Researcher: The target is the chemotaxis protein CheY from Desulfobacterales, possibly a single domain of it, and the binder is a nanobody.

Target: MKRILFVDDDKTAHPLLKAMFPDWQILSAYTGLEALEVLEKEYGLIVITDVHMPKMDGIKLLKAIREKHPMVQVIVLSATDQSQVLLEAYKAGANDFISKPFEREEVIEAINNTKRKIDRWEQAMGNLHEKKGKCW

Starting nanobody: QVQLQESGGGLVQAGGSLRLSCAASGSTIEDLIVGWYRQAPGKQREFVAISFGKRKYLAGSVKGRFTISRDNAKNTVYLQMNSLEPEDTAVYYCNVFKDEEFYWGQGTQVTVSA

Computed backbone of the complex, before any changes:
């Protein structure tokens, strides 16, 4: 089962994403600050965040996540004609991106690729220490 | 509490058509997200179609062949399935999303023979 933190100030996007993935656990945050509060209490989440949000935008959120929760994987939602935003997200350490308006298949691909990469890292770290390998 | 009943499944030859119905009771569904999903043997359940207001979202594998529609007077959602292929064989489920919960029907079997 996938565990997702979806961060978007558009209230209609949340039930739509949940309906596309009724078997996933999708937690909602409507601001970047709210997302950080969720991440203090919840583990094992992949974050999907819109870029344009009031108060704390998705790039600022990504940078804050990298400082406080370095193993949390972050996927950015962006319009396809915003190449400078994508470059900023890439530089800030985004794990992938999804084009808006999002399609179910694109979300699946981004999530699966992101999970495959982090699982490899977790496996490698566990093998090096030969003890419980998941600290994050 | 919403109750859903699917109907319209059955056996059909490849290239044929079926219309599935999802009748709701216990709540009106006009303003709710309603979805169709399917599960083939040995596979995870997959998304087929969603109706949300006037917007419709279909899985890539069924675009151009399937259509989702509503009859709000009958509190019913339909899935029109055309140009059926053996790969469309599955149990088809409808659901609604209300009050942060999904309500599921029992499913209806669709079998497409070569």
């Amino acid at each position: 089962m996938k565990r997702i933190l979806f961060v978007d100030d558009d209230k209609t996007a949340h039930p739509l994403l949940k309906a596309m993935f009724p078997d996933w656990q999708i937690l909602s945050a409507y601001t970047g600050l709210e997302a950080l509060e969720v991440l203090e209490k919840e583990y094992g989440l992949i974050v999907i965040t819109d870029v344009h949000m009031p108060k704390m935008d998705g790039i600022k959120l990504l940078k804050a996540i990298r400082e406080k929760h370095p193993m949390v994987q972050v996927i950015v939602l962006s319009a396809t004609d915003q190449s400078q935003v994508l470059l900023e997200a890439y530089k800030a350490g985004a794990n992938d991106f999804i084009s808006k308006p999002f399609e179910r298949e694109e979300v699946i691909e981004a999530i699966n690729n992101t999970k495959r990469k982090i699982d490899r890292w977790e496996q490698a770290m566990g093998n090096l220490h030969e003890k419980k390998g998941k600290c994050w | 509490q919403v109750q859903l009943q699917e109907s319209g499944g059955g056996l059909v030859q490849a290239g044929g058509s079926l219309r599935l119905s999802c009748a709701a009771s216990g709540s009106t569904i006009e303003d709710l997200i309603v979805g169709w999903y399917r599960q083939a043997p040995g596979k995870q359940r997959e998304f087929v179609a969603i109706s949300f207001g006037k917007r419709k979202y279909l899985a890539g594998s069924v675009k151009g062949r399937f259509t989702i529609s509503r009859d709000n007077a009958k509190n019913t959602v339909y899935l029109q399935m055309n140009s059926l292929e053996p790969e469309d064989t599955a149990v088809y489920y409808c659901n609604v999303f209300k009050d942060e919960e999904f309500y599921w029907g029992q499913g209806t079997q669709v079998t497409v023979s070569a």

Where is the site?

Modeller: It spans a helical stretch and adjoining loop from target Thr12 to Pro22, plus a patch from Pro101 to Glu105. Numbering is sequential along each chain, with no antibody scheme. All structures and outcomes here are computed predictions, not measurements.

Researcher: The first round puts valine in place of Arg55 and leucine in place of the binder's Phe102. The arginine grazes target Thr12, while the ring rests against Lys18, Ala19 and Pro22. What happens?

Modeller: Predicted binding is far weaker, so the parent sequence, our best so far, stands. No reliable pose emerges to show which substitution is responsible.

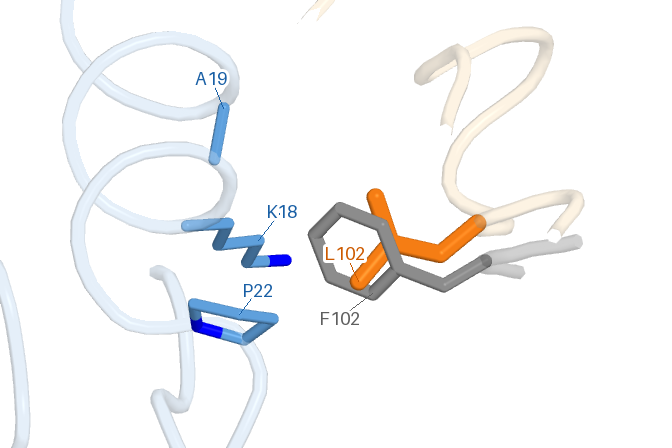
Leucine (orange) in place of binder Phe102 (gray), with target Lys18, Ala19 and Pro22 (blue). In every panel, a dashed line is a polar contact in that particular model; some don't hold up in repeat predictions, and the text doesn't count them.

Researcher: What about proline in place of Ile33 in CDR1 and valine in place of Tyr57 in CDR2? The isoleucine touches target Pro15, the tyrosine Leu16 and Met20.

Modeller: Together they are predicted to stabilize the complex greatly, and both enter the parent sequence. Pro33 meets target Pro15 and Ala19, and Val57 keeps Met20. Binder Phe52 gains Pro15 and Leu16, though binder Phe102 loses Lys18. Compact side chains may let the helix nestle closer, but neither earns the credit alone.

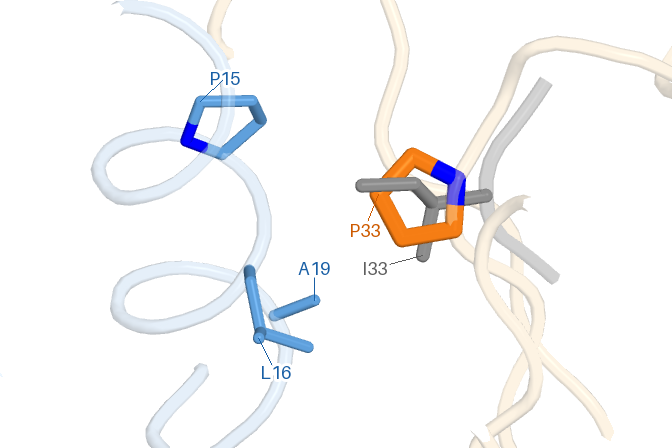
Proline in place of binder Ile33, with target Pro15, Leu16 and Ala19.

Researcher: In CDR3, Glu100 lies against target Lys18 and forms a salt bridge with it. How does glutamine in place of Glu100 fare?

Modeller: It is expected to reduce affinity, so glutamate stays. Glutamine still hydrogen-bonds to the lysine, but a neutral amide probably cannot match the attraction of opposite charges.

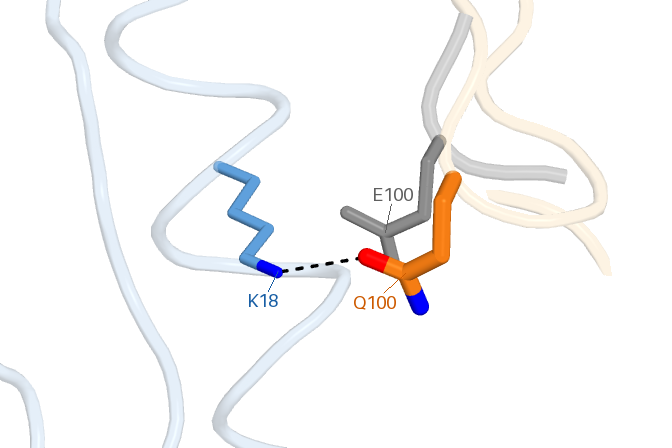
Glutamine in place of binder Glu100, with target Lys18.

Researcher: And aspartate in place of Asn95, a CDR3 residue with no lasting target contact?

Modeller: Predicted binding is essentially unchanged, and the substitution is not kept. Binder Phe97 picks up target Ala19, but the aspartate finds no steady partner, which may explain the indifference.

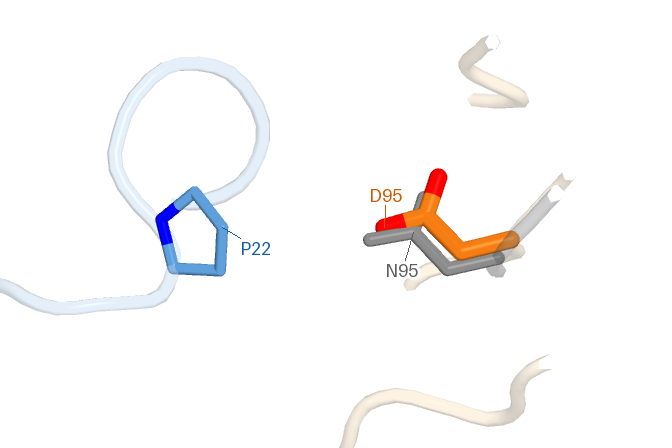
Aspartate in place of binder Asn95, with target Pro22.

Researcher: Take methionine in place of Pro33 with leucine in place of Phe52 in CDR2. The proline touches target Pro15 and Ala19; the phenylalanine covers Thr12, Pro15 and Leu16.

Modeller: That design is far less likely to bind, by the model, and is dropped. Met33 adds target Leu16, but Leu52 disengages, binder Val57 loses Met20, and binder Gly60 loses its backbone hydrogen bond to Glu105. Such scattered losses suggest the nanobody shifts.

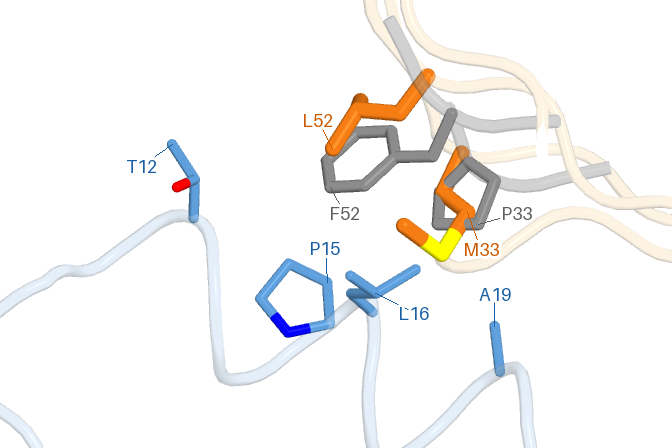
Methionine in place of binder Pro33 and leucine in place of Phe52, with target Thr12, Pro15, Leu16 and Ala19.

Researcher: Suppose isoleucine returns in place of Pro33, with valine in place of Ile50, a CDR2 residue lying against target Leu16 and Ala19?

Modeller: The pair is predicted to diminish binding sharply, so neither stays. Ile33 touches target Pro15 and Leu16 but not Ala19, and Val50 only brushes its partners. Binder Phe47 gains Met20, while Phe52 loses Pro15. The hydrophobic fit around the helix probably loosens.

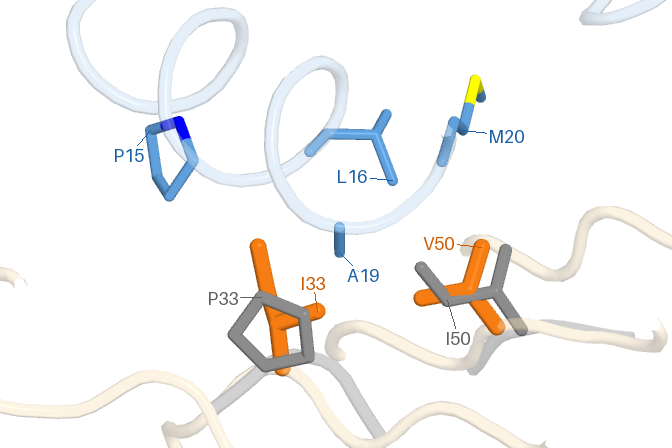
Isoleucine in place of binder Pro33 and valine in place of Ile50, with target Pro15, Leu16, Ala19 and Met20.

Researcher: What does histidine in place of binder Phe102 do? That CDR3 ring currently touches target Ala19 and Pro22.

Modeller: It is expected to enhance affinity and joins the parent sequence. Histidine keeps target Pro22 and hydrogen-bonds to the backbone of Lys18. A flat ring with polar nitrogens seems well suited to the exposed backbone near a helix end.

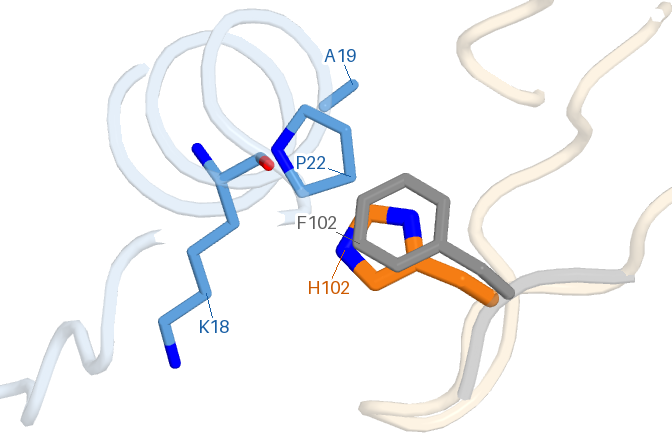
Histidine in place of binder Phe102, with target Lys18, Ala19 and Pro22.

Researcher: How about leucine in place of Phe52 on its own, where the ring spans target Thr12, Pro15 and Leu16?

Modeller: Predicted binding is weaker, and phenylalanine remains. Leucine reaches target Thr12 and Leu16 but misses Pro15, presumably because it lacks the ring's broad face.

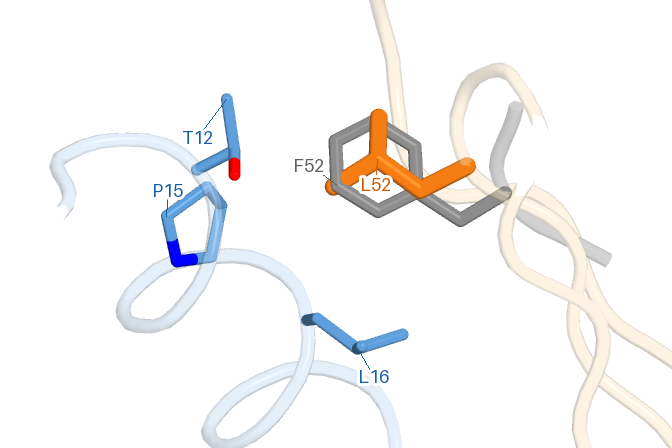
Leucine in place of binder Phe52, with target Thr12, Pro15 and Leu16.

Researcher: This round has isoleucine in place of Pro33 and isoleucine in place of Phe97 in CDR3. Both old residues touch target Pro15 and Ala19, and the phenylalanine also meets Lys18.

Modeller: These are predicted to destabilize the complex severely and are discarded. The binder's placement becomes uncertain. Disturbing two residues that share one patch may spoil the fit, but their effects cannot be separated.

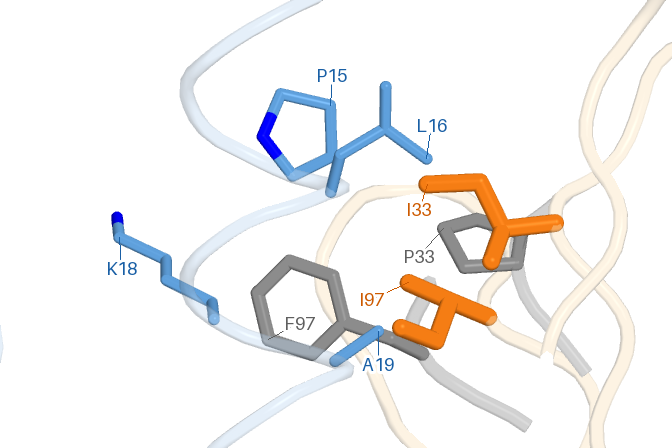
Isoleucine in place of both binder Pro33 and Phe97, with target Pro15, Leu16, Lys18 and Ala19.

Researcher: And lysine in place of His102, which holds the target's Lys18 backbone and leans on Pro22?

Modeller: By the model, that nanobody is much less likely to bind, so histidine stays. There is no dependable pose to inspect. Losing the ring and bringing a positive charge near target Lys18 are both plausible causes.

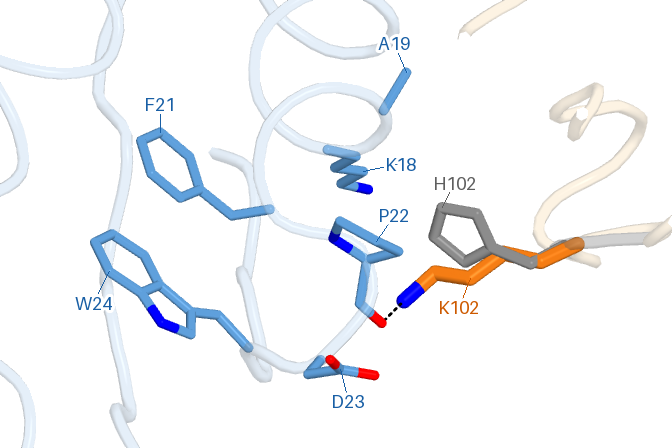
Lysine in place of binder His102, with target residues including Lys18, Ala19 and Pro22.

Researcher: What follows from methionine in place of Pro33 and leucine in place of Ile50? The proline sits on target Pro15 and Ala19, the isoleucine now on Ala19 and Met20.

Modeller: Predicted binding is much weaker, leaving the parent sequence as it is. The new contacts cannot be placed with confidence. Extra length or altered branching might crowd the helix.

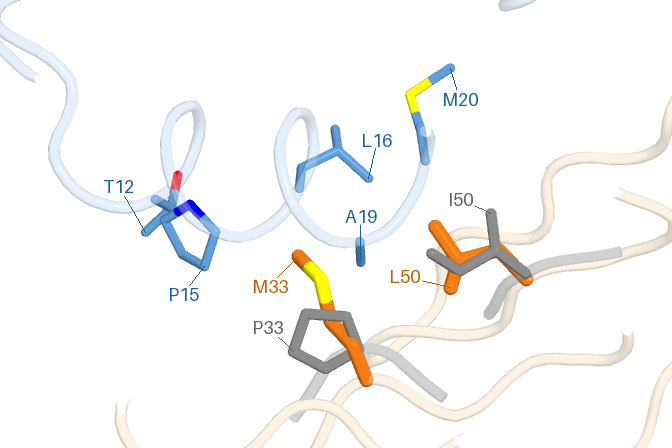
Methionine in place of binder Pro33 and leucine in place of Ile50, with target residues including Pro15, Ala19 and Met20.

Researcher: Consider tyrosine in place of Phe52, over target Thr12, Pro15 and Leu16.

Modeller: Expected affinity is about the same, and phenylalanine is retained. Tyrosine touches the same residues, suggesting that the ring does the work and the hydroxyl adds little.

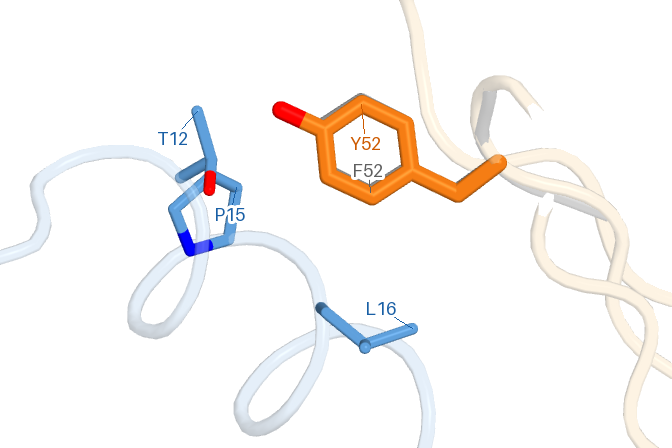
Tyrosine in place of binder Phe52, with target Thr12, Pro15 and Leu16.

Researcher: What about methionine in place of Phe52 on that patch, plus leucine in place of Phe97, which covers target Pro15, Lys18 and Ala19?

Modeller: The combination is expected to reduce affinity and is set aside. Met52 keeps the ring's partners, but Leu97 and binder Pro33 both lose target Ala19, and binder Glu100 no longer nestles against Lys18. Aliphatic chains may fill this space less well, though either substitution could be responsible.

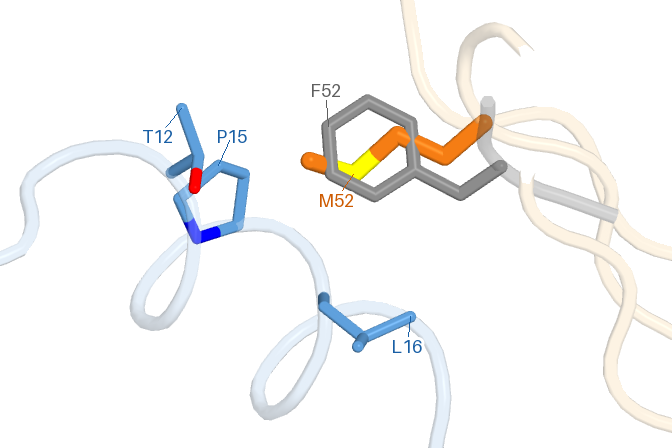
Methionine in place of binder Phe52, with target Thr12, Pro15 and Leu16.

Researcher: Now comes alanine in place of Val34 in CDR1, with tyrosine in place of Gly53 in CDR2. Neither old residue touches the target consistently.

Modeller: This round is predicted to boost binding, and both substitutions carry forward. Tyr53 reaches target Thr12, while Ala34 stays out of contact. The added ring plausibly extends the interface, although an indirect contribution from alanine remains possible.

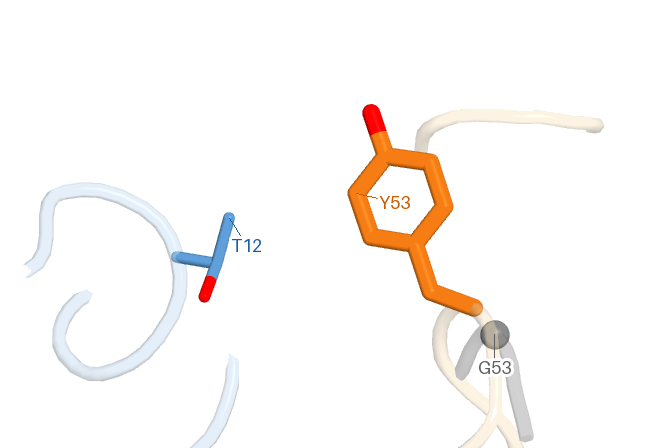
Tyrosine in place of binder Gly53, with target Thr12.

Researcher: And proline in place of Tyr53, the residue now resting on target Thr12?

Modeller: It is predicted to destabilize the complex greatly, so tyrosine stays. Pro53 makes no steady contact. Binder Phe52 also loses target Thr12, Pro33 loses Pro15, and Tyr37 loses its hydrogen bond to the Ala19 backbone. Since glycine manages without a contact here, proline's rigid backbone probably distorts the loop.

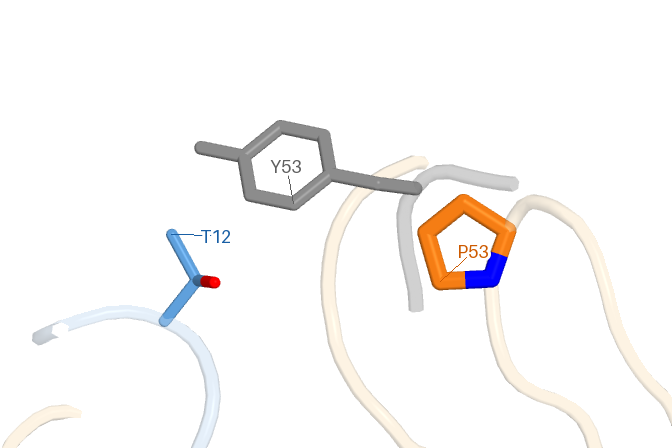
Proline in place of binder Tyr53, with target Thr12.

Researcher: Which design is best overall?

Modeller: The one carrying Pro33, Ala34, Tyr53, Val57 and His102. Its predicted binding is far stronger than the starting nanobody's, and its interface is modelled with confidence.

Final nanobody: QVQLQESGGGLVQAGGSLRLSCAASGSTIEDLPAGWYRQAPGKQREFVAISFYKRKVLAGSVKGRFTISRDNAKNTVYLQMNSLEPEDTAVYYCNVFKDEEHYWGQGTQVTVSA

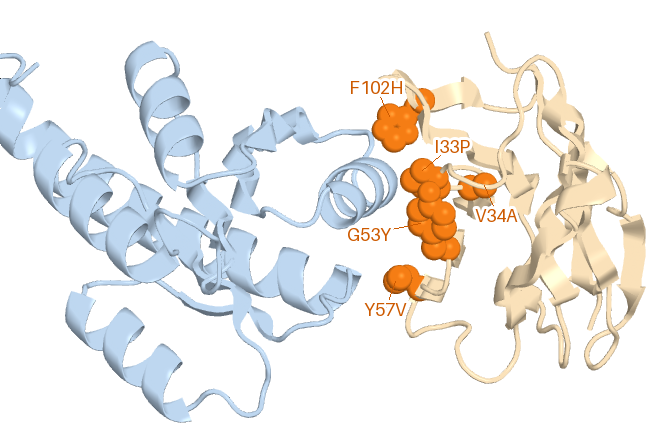
The final complex, with the target pale blue, the binder pale orange and side chains that differ from the start as orange spheres.

Researcher: What does this target want from a binder?

Modeller: The predictions favor a close hydrophobic fit along the target helix from Thr12 to Met20. On the binder, that means aromatic rings at 52, 53 and 97, compact Pro33 and Val57, and isoleucine at 50, though the evidence for 33, 50, 57 and 97 comes only from paired substitutions. Around target Lys18, they favor a negative charge at binder position 100 and a hydrogen-bonding ring at 102.

The framework supplies modelled contacts that go untested: binder Tyr37 and Trp104 meet target Pro22, Phe47 meets Arg104, and Gly60 bonds to Glu105. The predictions argue against neutralizing binder position 100, or placing lysine at 102, leucine at 52 or proline at 53, and more tentatively against larger side chains at 33.